The target is flagellar protein FlgN from an Opitutae bacterium.

Target sequence: MSIEPKDFEFFLNALETHENLLHAETQAIAAKHLDTIESILEKKDESLRLLLEAKDLLGEDPTKNKSADKLIDRVIELQKRNAELFKKLVDRQTAKENSEGKIDLKPIDQRLKKAYSKSTYDSNSRLNF

Starting minibinder sequence: MSEREILKIKLKRYKKELKEILKEIKKVEKSNAKNKRRMLLYLYEEASKTMLNIIFAPSEVQQ

Predicted structure:
Amino acid sequence: MSIEPKDFEFFLNALETHENLLHAETQAIAAKHLDTIESILEKKDESLRLLLEAKDLLGEDPTKNKSADKLIDRVIELQKRNAELFKKLVDRQTAKENSEGKIDLKPIDQRLKKAYSKSTYDSNSRLNF
Amino acid sequence: MSEREILKIKLKRYKKELKEILKEIKKVEKSNAKNKRRMLLYLYEEASKTMLNIIFAPSEVQQ
């Protein structure tokens, strides 16, 4: 591997930091604690910027290292899981509020579903739960 | 169509998707929706997912 060892260590640390945020987010979603989820999402945005910078500094594909490839796969799967868990939380709360007659969210909810269905265009299903 | 061209199309789709999610975030931020907070968090989750796919797209299509 022609990557400088300090750049690779920085990348792995950035990746592990992001993984730790995803684990914390899973717990916050399970607890339905929106303040905690919001705080973690802000940290995730900062972490993603750092991860992009760290990956760009490598100059080569980090998946050629088996350890890094495995960690990258784990991070992608954790993010996919958290997005699915949070979508279920949002869908459940929206249905509950509609049945109680408090607000009509259908126009806004439909815009969110359009954005989400574009992200799943390459799947075998429009509703990629 | 080659495998490389297919992967380039996927990367373009992810980048376009991210732009659309960020645009939708701005619209929701200006709205007075009662569930605004949950909608923003949902959109941020989708943005985070899309960004990871962009960051780790195969290097052969990143240039």
């Amino acid at each position: 591997m022609s990557i400088e060892p300090k750049d690779f260590e920085f990348f792995l640390n950035a990746l592990e930091t992001h993984e730790n945020l995803l684990h914390a987010e899973t717990q916050a979603i399970a607890a339905k604690h929106l303040d905690t989820i919001e705080s973690i999402l802000e940290k995730k945005d900062e972490s993603l910027r750092l991860l992009l910078e760290a990956k760009d500094l490598l100059g080569e594909d980090p998946t050629k290292n088996k350890s890094a490839d495995k960690l990258i796969d784990r991070v992608i799967e954790l993010q996919k899981r958290n997005a699915e868990l949070f979508k279920k939380l949002v869908d459940r709360q929206t249905a509950k509020e509609n049945s109680e007659g408090k607000i009509d969210l259908k126009p806004i909810d439909q815009r969110l579903k359009k954005a989400y269905s574009k992200s799943t265009y390459d799947s075998n299903s429009r509703l990629n739960f | 169509m080659s495998e490389r061209e297919i992967l380039k199309i996927k990367l373009k789709r992810y980048k376009k998707e991210l732009k659309e999610i960020l645009k939708e975030i701005k619209k929701v931020e200006k709205s007075n929706a009662k569930n605004k907070r949950r909608m923003l968090l949902y959109l941020y989750e989708e943005a985070s997912k899309t960004m990871l796919n962009i960051i780790f797209a195969p290097s052969e299509v990143q240039q």

All structures and binding changes here come from a computer model's assessment of predicted interfaces, and none is measured.

Q: Binder Arg37 forms salt bridges with target Asp35 and Glu38 and touches target Leu34, while binder Leu43 rests on target Leu112. What does p.Arg37Phe/p.Leu43Phe do to this part of the binder's second helix?

A: The design is predicted to bind more weakly than the starting sequence. Both rings find contacts, but the salt bridges vanish, the binder shifts, and its Met51 leaves target Leu48. Lost charge pairing is a plausible cost, though neither mutation is tested alone.

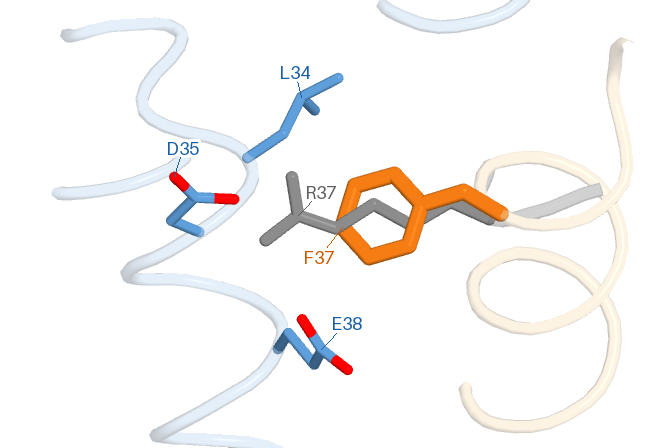
Close-up of p.Arg37Phe with target Leu34, Asp35 and Glu38, showing the old side chain in gray, the new one in orange and target residues in blue. Here and below, any dashes link polar atoms that lie close in one sampled model; the description keeps to bonds found in a majority of the models.

Q: In the same helix, Glu46 hydrogen-bonds to target Ser119, and Ser48 grazes target Leu41, Lys44, Leu48 and Gln79. How does p.Glu46Pro/p.Ser48Asn fare?

A: Predicted affinity is far lower, and the model cannot place the binder reliably. Proline tends to break helices, making it the likelier culprit, but the asparagine may contribute.

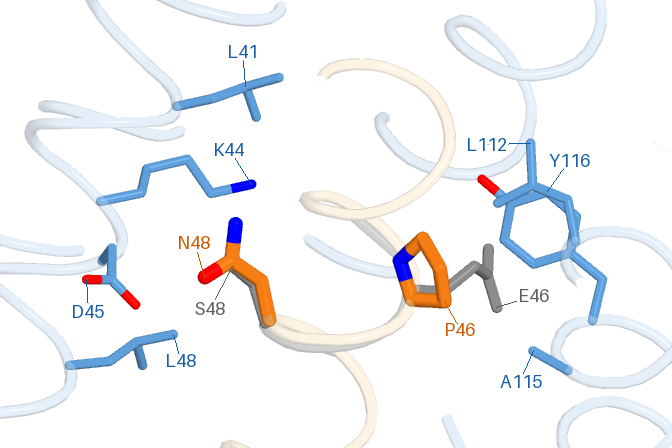
The sites of p.Glu46Pro/p.Ser48Asn, with target residues including Lys44, Leu48 and Tyr116.

Q: Binder Lys49, also in the second helix, lies against target Gln79. What comes of p.Lys49Arg?

A: It scores below the parent sequence. Arginine keeps the Gln79 contact and reaches target Tyr116 as the binder shifts. A positive charge may be unwelcome so near target Lys80.

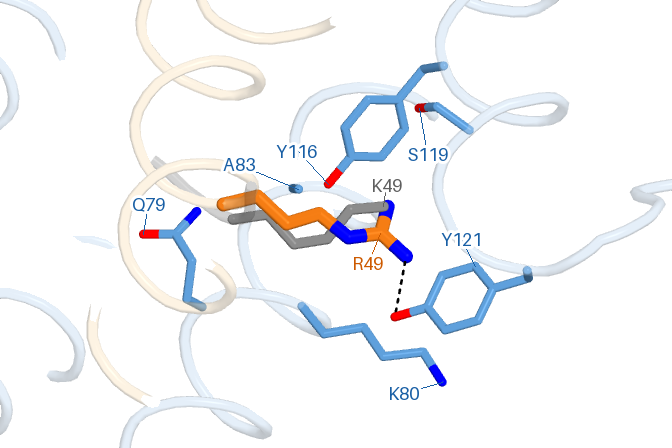
Mutation p.Lys49Arg beside target Gln79, Lys80 and Tyr116.

Q: Binder Glu45 forms a salt bridge with target Lys44, hydrogen-bonds to Gln79 and touches the target's Leu41 and Phe86, though it also sits near the like-charged target Glu25. What happens with p.Glu45Arg?

A: The modelled interface deteriorates sharply, leaving no dependable binding arrangement. Reversing the charge probably turns attraction to Lys44 into repulsion, outweighing any relief near Glu25.

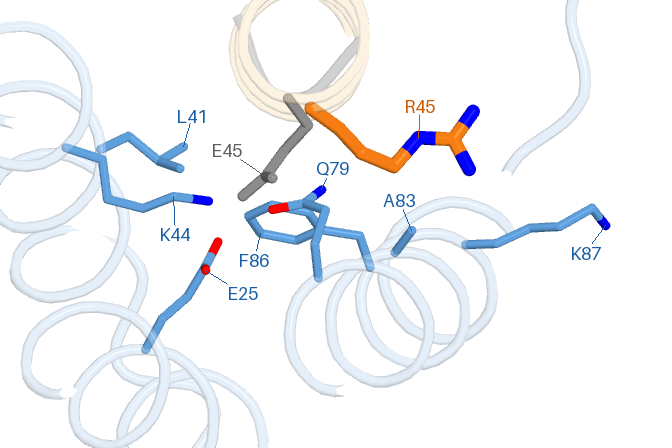
Mutation p.Glu45Arg among target Glu25, Lys44, Gln79 and Phe86.

Q: One turn away, binder Leu41 nestles against the target's Glu38, Leu41 and Phe86. What is the effect of p.Leu41Tyr?

A: This is a much poorer predicted binder, with no trustworthy placement on the target. The tyrosine ring may be too bulky for the space leucine fills.

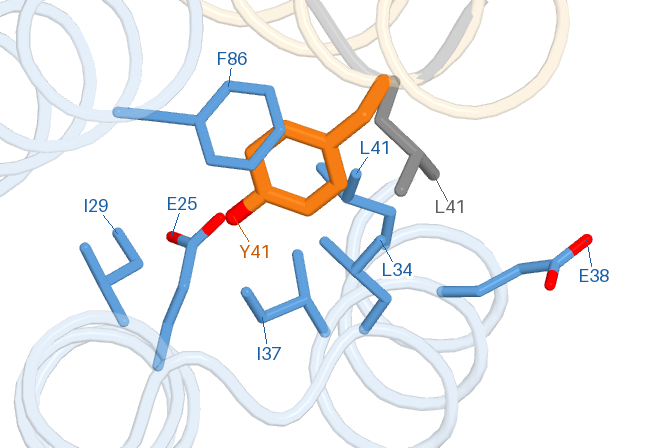
Mutation p.Leu41Tyr overlaid on the parent's pose, with target Glu38, Leu41 and Phe86.

Q: What about p.Leu41Glu, replacing the same leucine between target Glu38, Leu41 and Phe86?

A: Predicted affinity again falls steeply, and the binder's position is uncertain. Glutamate would likely bury a charge in a greasy patch beside the acidic Glu38. Together, these designs suggest that both size and hydrophobicity matter here.

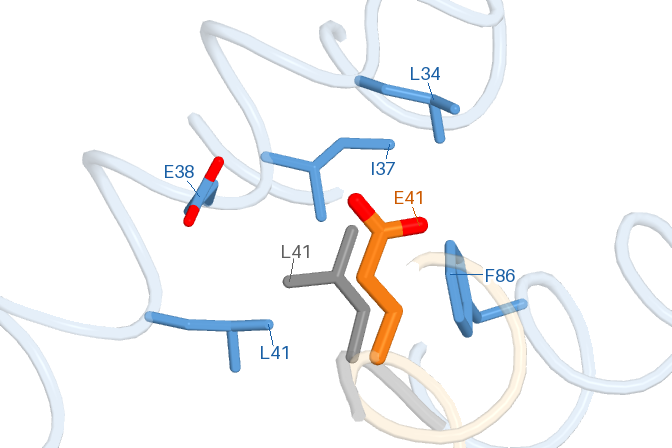
Mutation p.Leu41Glu overlaid on the parent's pose, with target Ile37, Glu38, Leu41 and Phe86.

Q: Binder Lys49 touches target Gln79, and binder Leu52 sits among target His18, Leu48, Val75 and Gln79. Where does p.Lys49Leu/p.Leu52Asn lead?

A: The design scores far below the parent sequence, and no convincing complex emerges. Polar asparagine seems ill suited to the largely nonpolar site of binder Leu52, although the two mutations' effects cannot be separated.

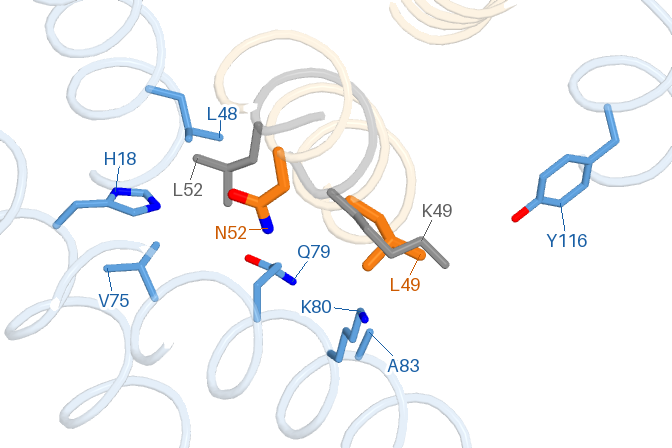
The sites of p.Lys49Leu/p.Leu52Asn, with target His18, Leu48, Val75 and Gln79.

Q: On the binder's first helix, Arg13 leans on target Tyr121 and forms a salt bridge with target Asp122. What does p.Arg13Tyr change?

A: It is predicted to bind far more weakly. The new tyrosine finds no lasting partner, the binder shifts, and its Tyr42 loses target Phe86 and Lys87. The arginine may help hold the whole binder in position.

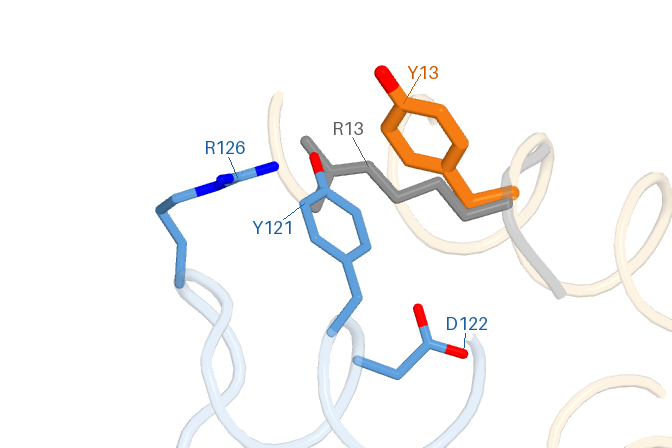
Mutation p.Arg13Tyr near target Tyr121, Asp122 and Arg126.

Q: Glu20, on the same helix, only brushes target Lys118. How does p.Glu20Met compare?

A: Predicted affinity is lower. The binder adopts a different pose, in which methionine has no consistent contact with the target. A loose attraction to Lys118 may be lost, but the contacts do not really explain the result.

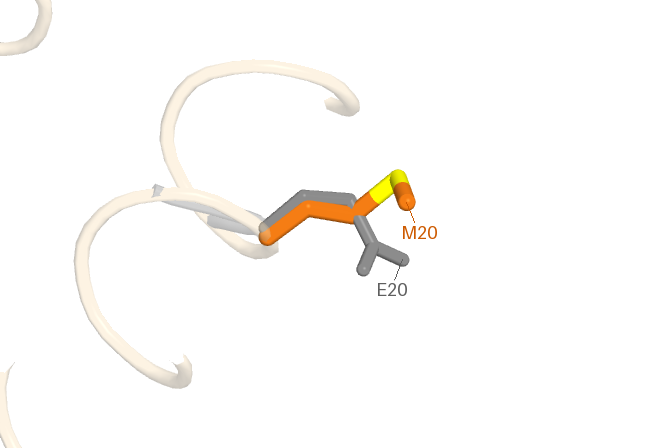
The site of p.Glu20Met, with the parent overlaid on the new pose and no target residue near enough to draw.

Q: Returning to binder Arg13 and its target partners Tyr121 and Asp122, what does p.Arg13Phe do?

A: The modelled interface deteriorates badly. The binder shifts, and phenylalanine makes no stable contact. Both aromatic replacements point to a need for arginine's reach and positive charge.

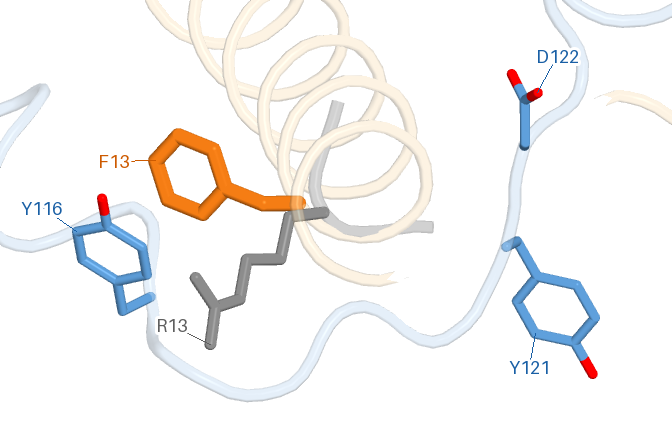
Mutation p.Arg13Phe with target Tyr116, Tyr121 and Asp122.

Q: Binder Lys49 rests against target Gln79. What follows from p.Lys49Glu?

A: This design is predicted to bind more tightly and becomes the parent sequence. Glutamate still touches Gln79, while a shift brings binder Leu52 against target Ile76. Since arginine scores below lysine here and glutamate above it, a negative charge may better suit nearby target Lys80, though no salt bridge appears.

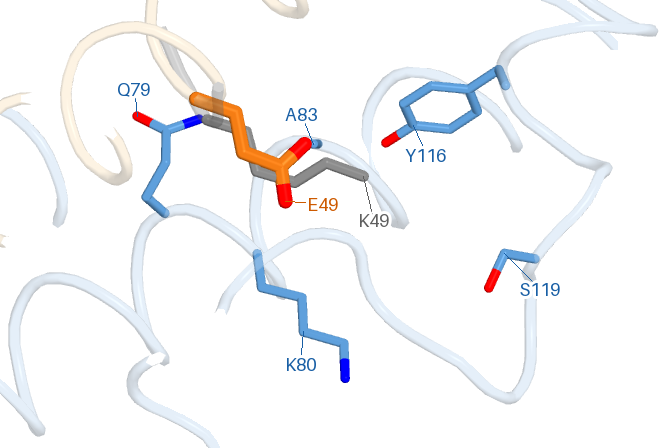
Mutation p.Lys49Glu beside target Gln79, Lys80 and Ala83.

Q: Ser59, in the binder's tail, contacts target Asp61. How does p.Ser59Thr turn out?

A: Predicted affinity is essentially unchanged, so the parent sequence keeps serine. The pose shifts and threonine only skims Asp61, suggesting that close packing here matters little.

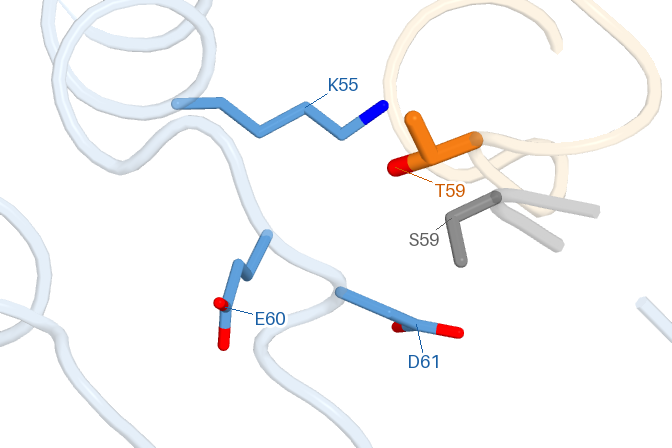
Mutation p.Ser59Thr with target Lys55, Glu60 and Asp61.

Q: Binder Leu43 sits against target Leu112. What is the result of p.Leu43Val?

A: It is a far poorer predicted binder. Valine makes no persistent contact, and as the binder shifts, its Glu45 leaves target Leu41. A new salt bridge between binder Arg4 and target Asp56 does not compensate. Valine is probably too short to reach Leu112, and it is also less suited to helices.

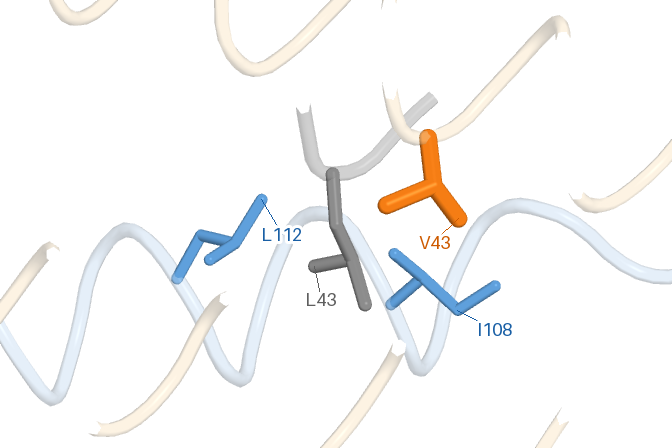
Mutation p.Leu43Val near target Ile108 and Leu112.

Q: In the parent's second helix, Tyr42 contacts target Phe86, Lys87 and Ile108, while Tyr44 just grazes target Leu41. What happens with p.Tyr42Leu/p.Tyr44Lys?

A: The modelled interface improves, and both mutations join p.Lys49Glu in the parent sequence. Leu42 retains Phe86 and Lys87, the new lysine stays peripheral, and a shift brings binder Met39 onto target Leu112. The smaller leucine may let the helix settle more snugly, but neither mutation can be credited alone.

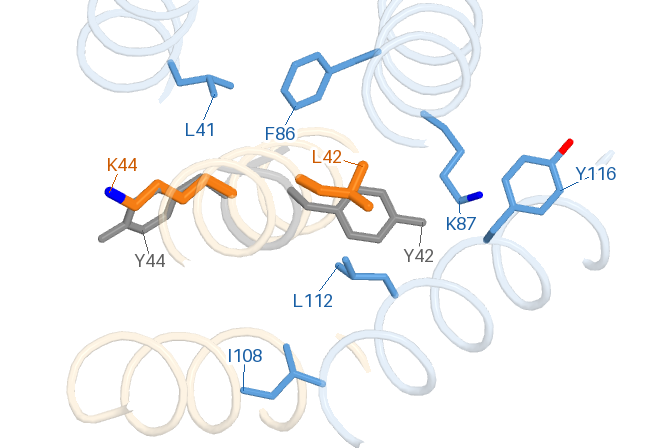
The sites of p.Tyr42Leu/p.Tyr44Lys, with target Leu41, Phe86, Lys87 and Leu112.

Q: Binder Leu43 still rests on target Leu112. How does p.Leu43Lys fare?

A: It scores below the parent sequence. Lysine finds no regular partner, binder Met39 loses target Ile108 and Leu112, and binder Arg38 loses its salt bridge to target Glu97. The shifted first helix gains contacts with target Ile103 and Ile108, apparently too little in return. As with valine, losing the nonpolar contact with Leu112 is a likely cause.

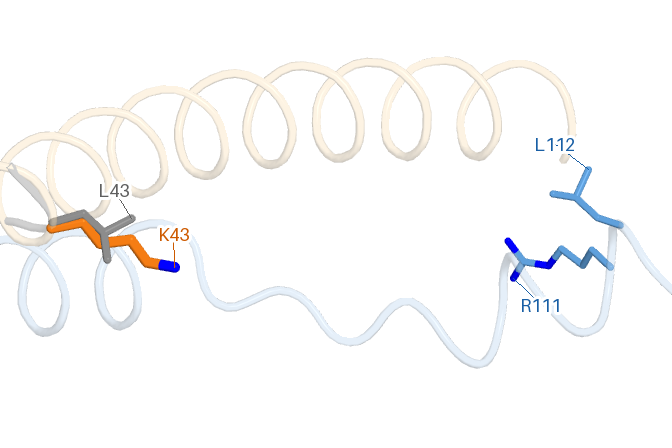
Mutation p.Leu43Lys beside target Arg111 and Leu112.

Q: Lys34, in the loop between the binder's helices, has no sustained contact with the target. What does p.Lys34Pro do?

A: The design scores about level with the parent sequence and is not carried forward. Proline touches target Ile103 without evident benefit. A loop probably accommodates its rigid backbone more easily than a helix would.

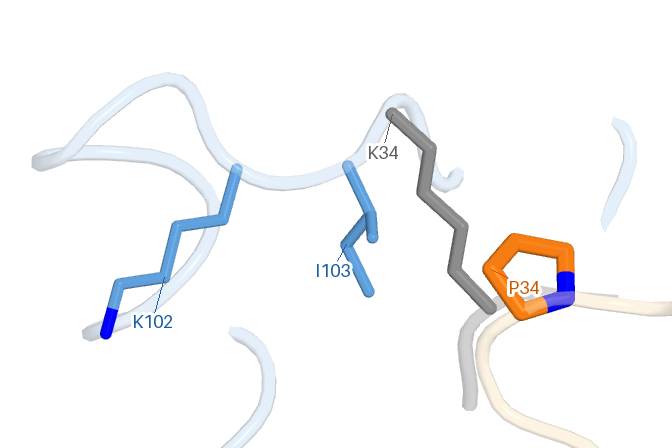
Mutation p.Lys34Pro with target Lys102 and Ile103.

The best design overall carries p.Tyr42Leu/p.Tyr44Lys/p.Lys49Glu. It is predicted to bind far more tightly than the starting sequence, with a confidently modelled interface.

Final sequence: MSEREILKIKLKRYKKELKEILKEIKKVEKSNAKNKRRMLLLLKEEASETMLNIIFAPSEVQQ

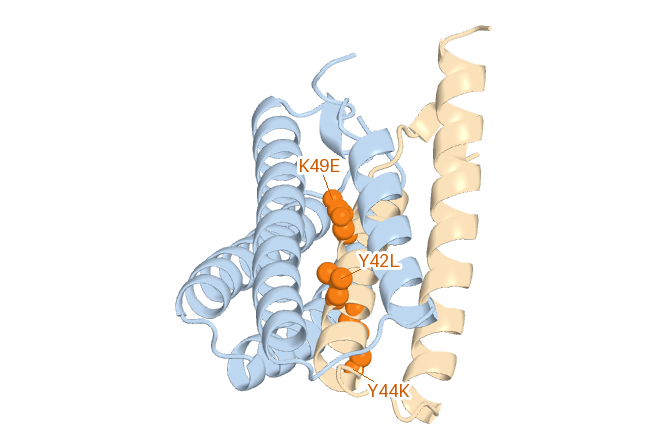
The whole final complex, with the target in pale blue, the binder in pale orange and the side chains of p.Tyr42Leu/p.Tyr44Lys/p.Lys49Glu as orange spheres.

For this target, the predictions favor a second helix bearing well-fitted nonpolar side chains. Binder Leu41 and Leu42 meet target Phe86, and binder Met39 and Leu43 cover target Leu112. Farther along, binder Leu52 sits against target Leu48, Val75 and Ile76. Binder Met51, Ile55 and Phe56 extend this surface, though no mutation tests them.

Around that core, the predictions favor arginine at binder position 13, which pairs with target Asp122 in the starting model but not the final one, glutamate at 45 facing target Lys44, and glutamate over a positive residue at 49. Binder Arg37 also seems worth keeping opposite target Asp35 and Glu38. The modelled results argue against a bulky ring or an acid at binder position 41, a shorter or charged side chain at 43, aromatics at 13 and charge reversal at 45. Less certainly, since these come from paired mutations, they also disfavor proline within the second helix and a polar residue at 52.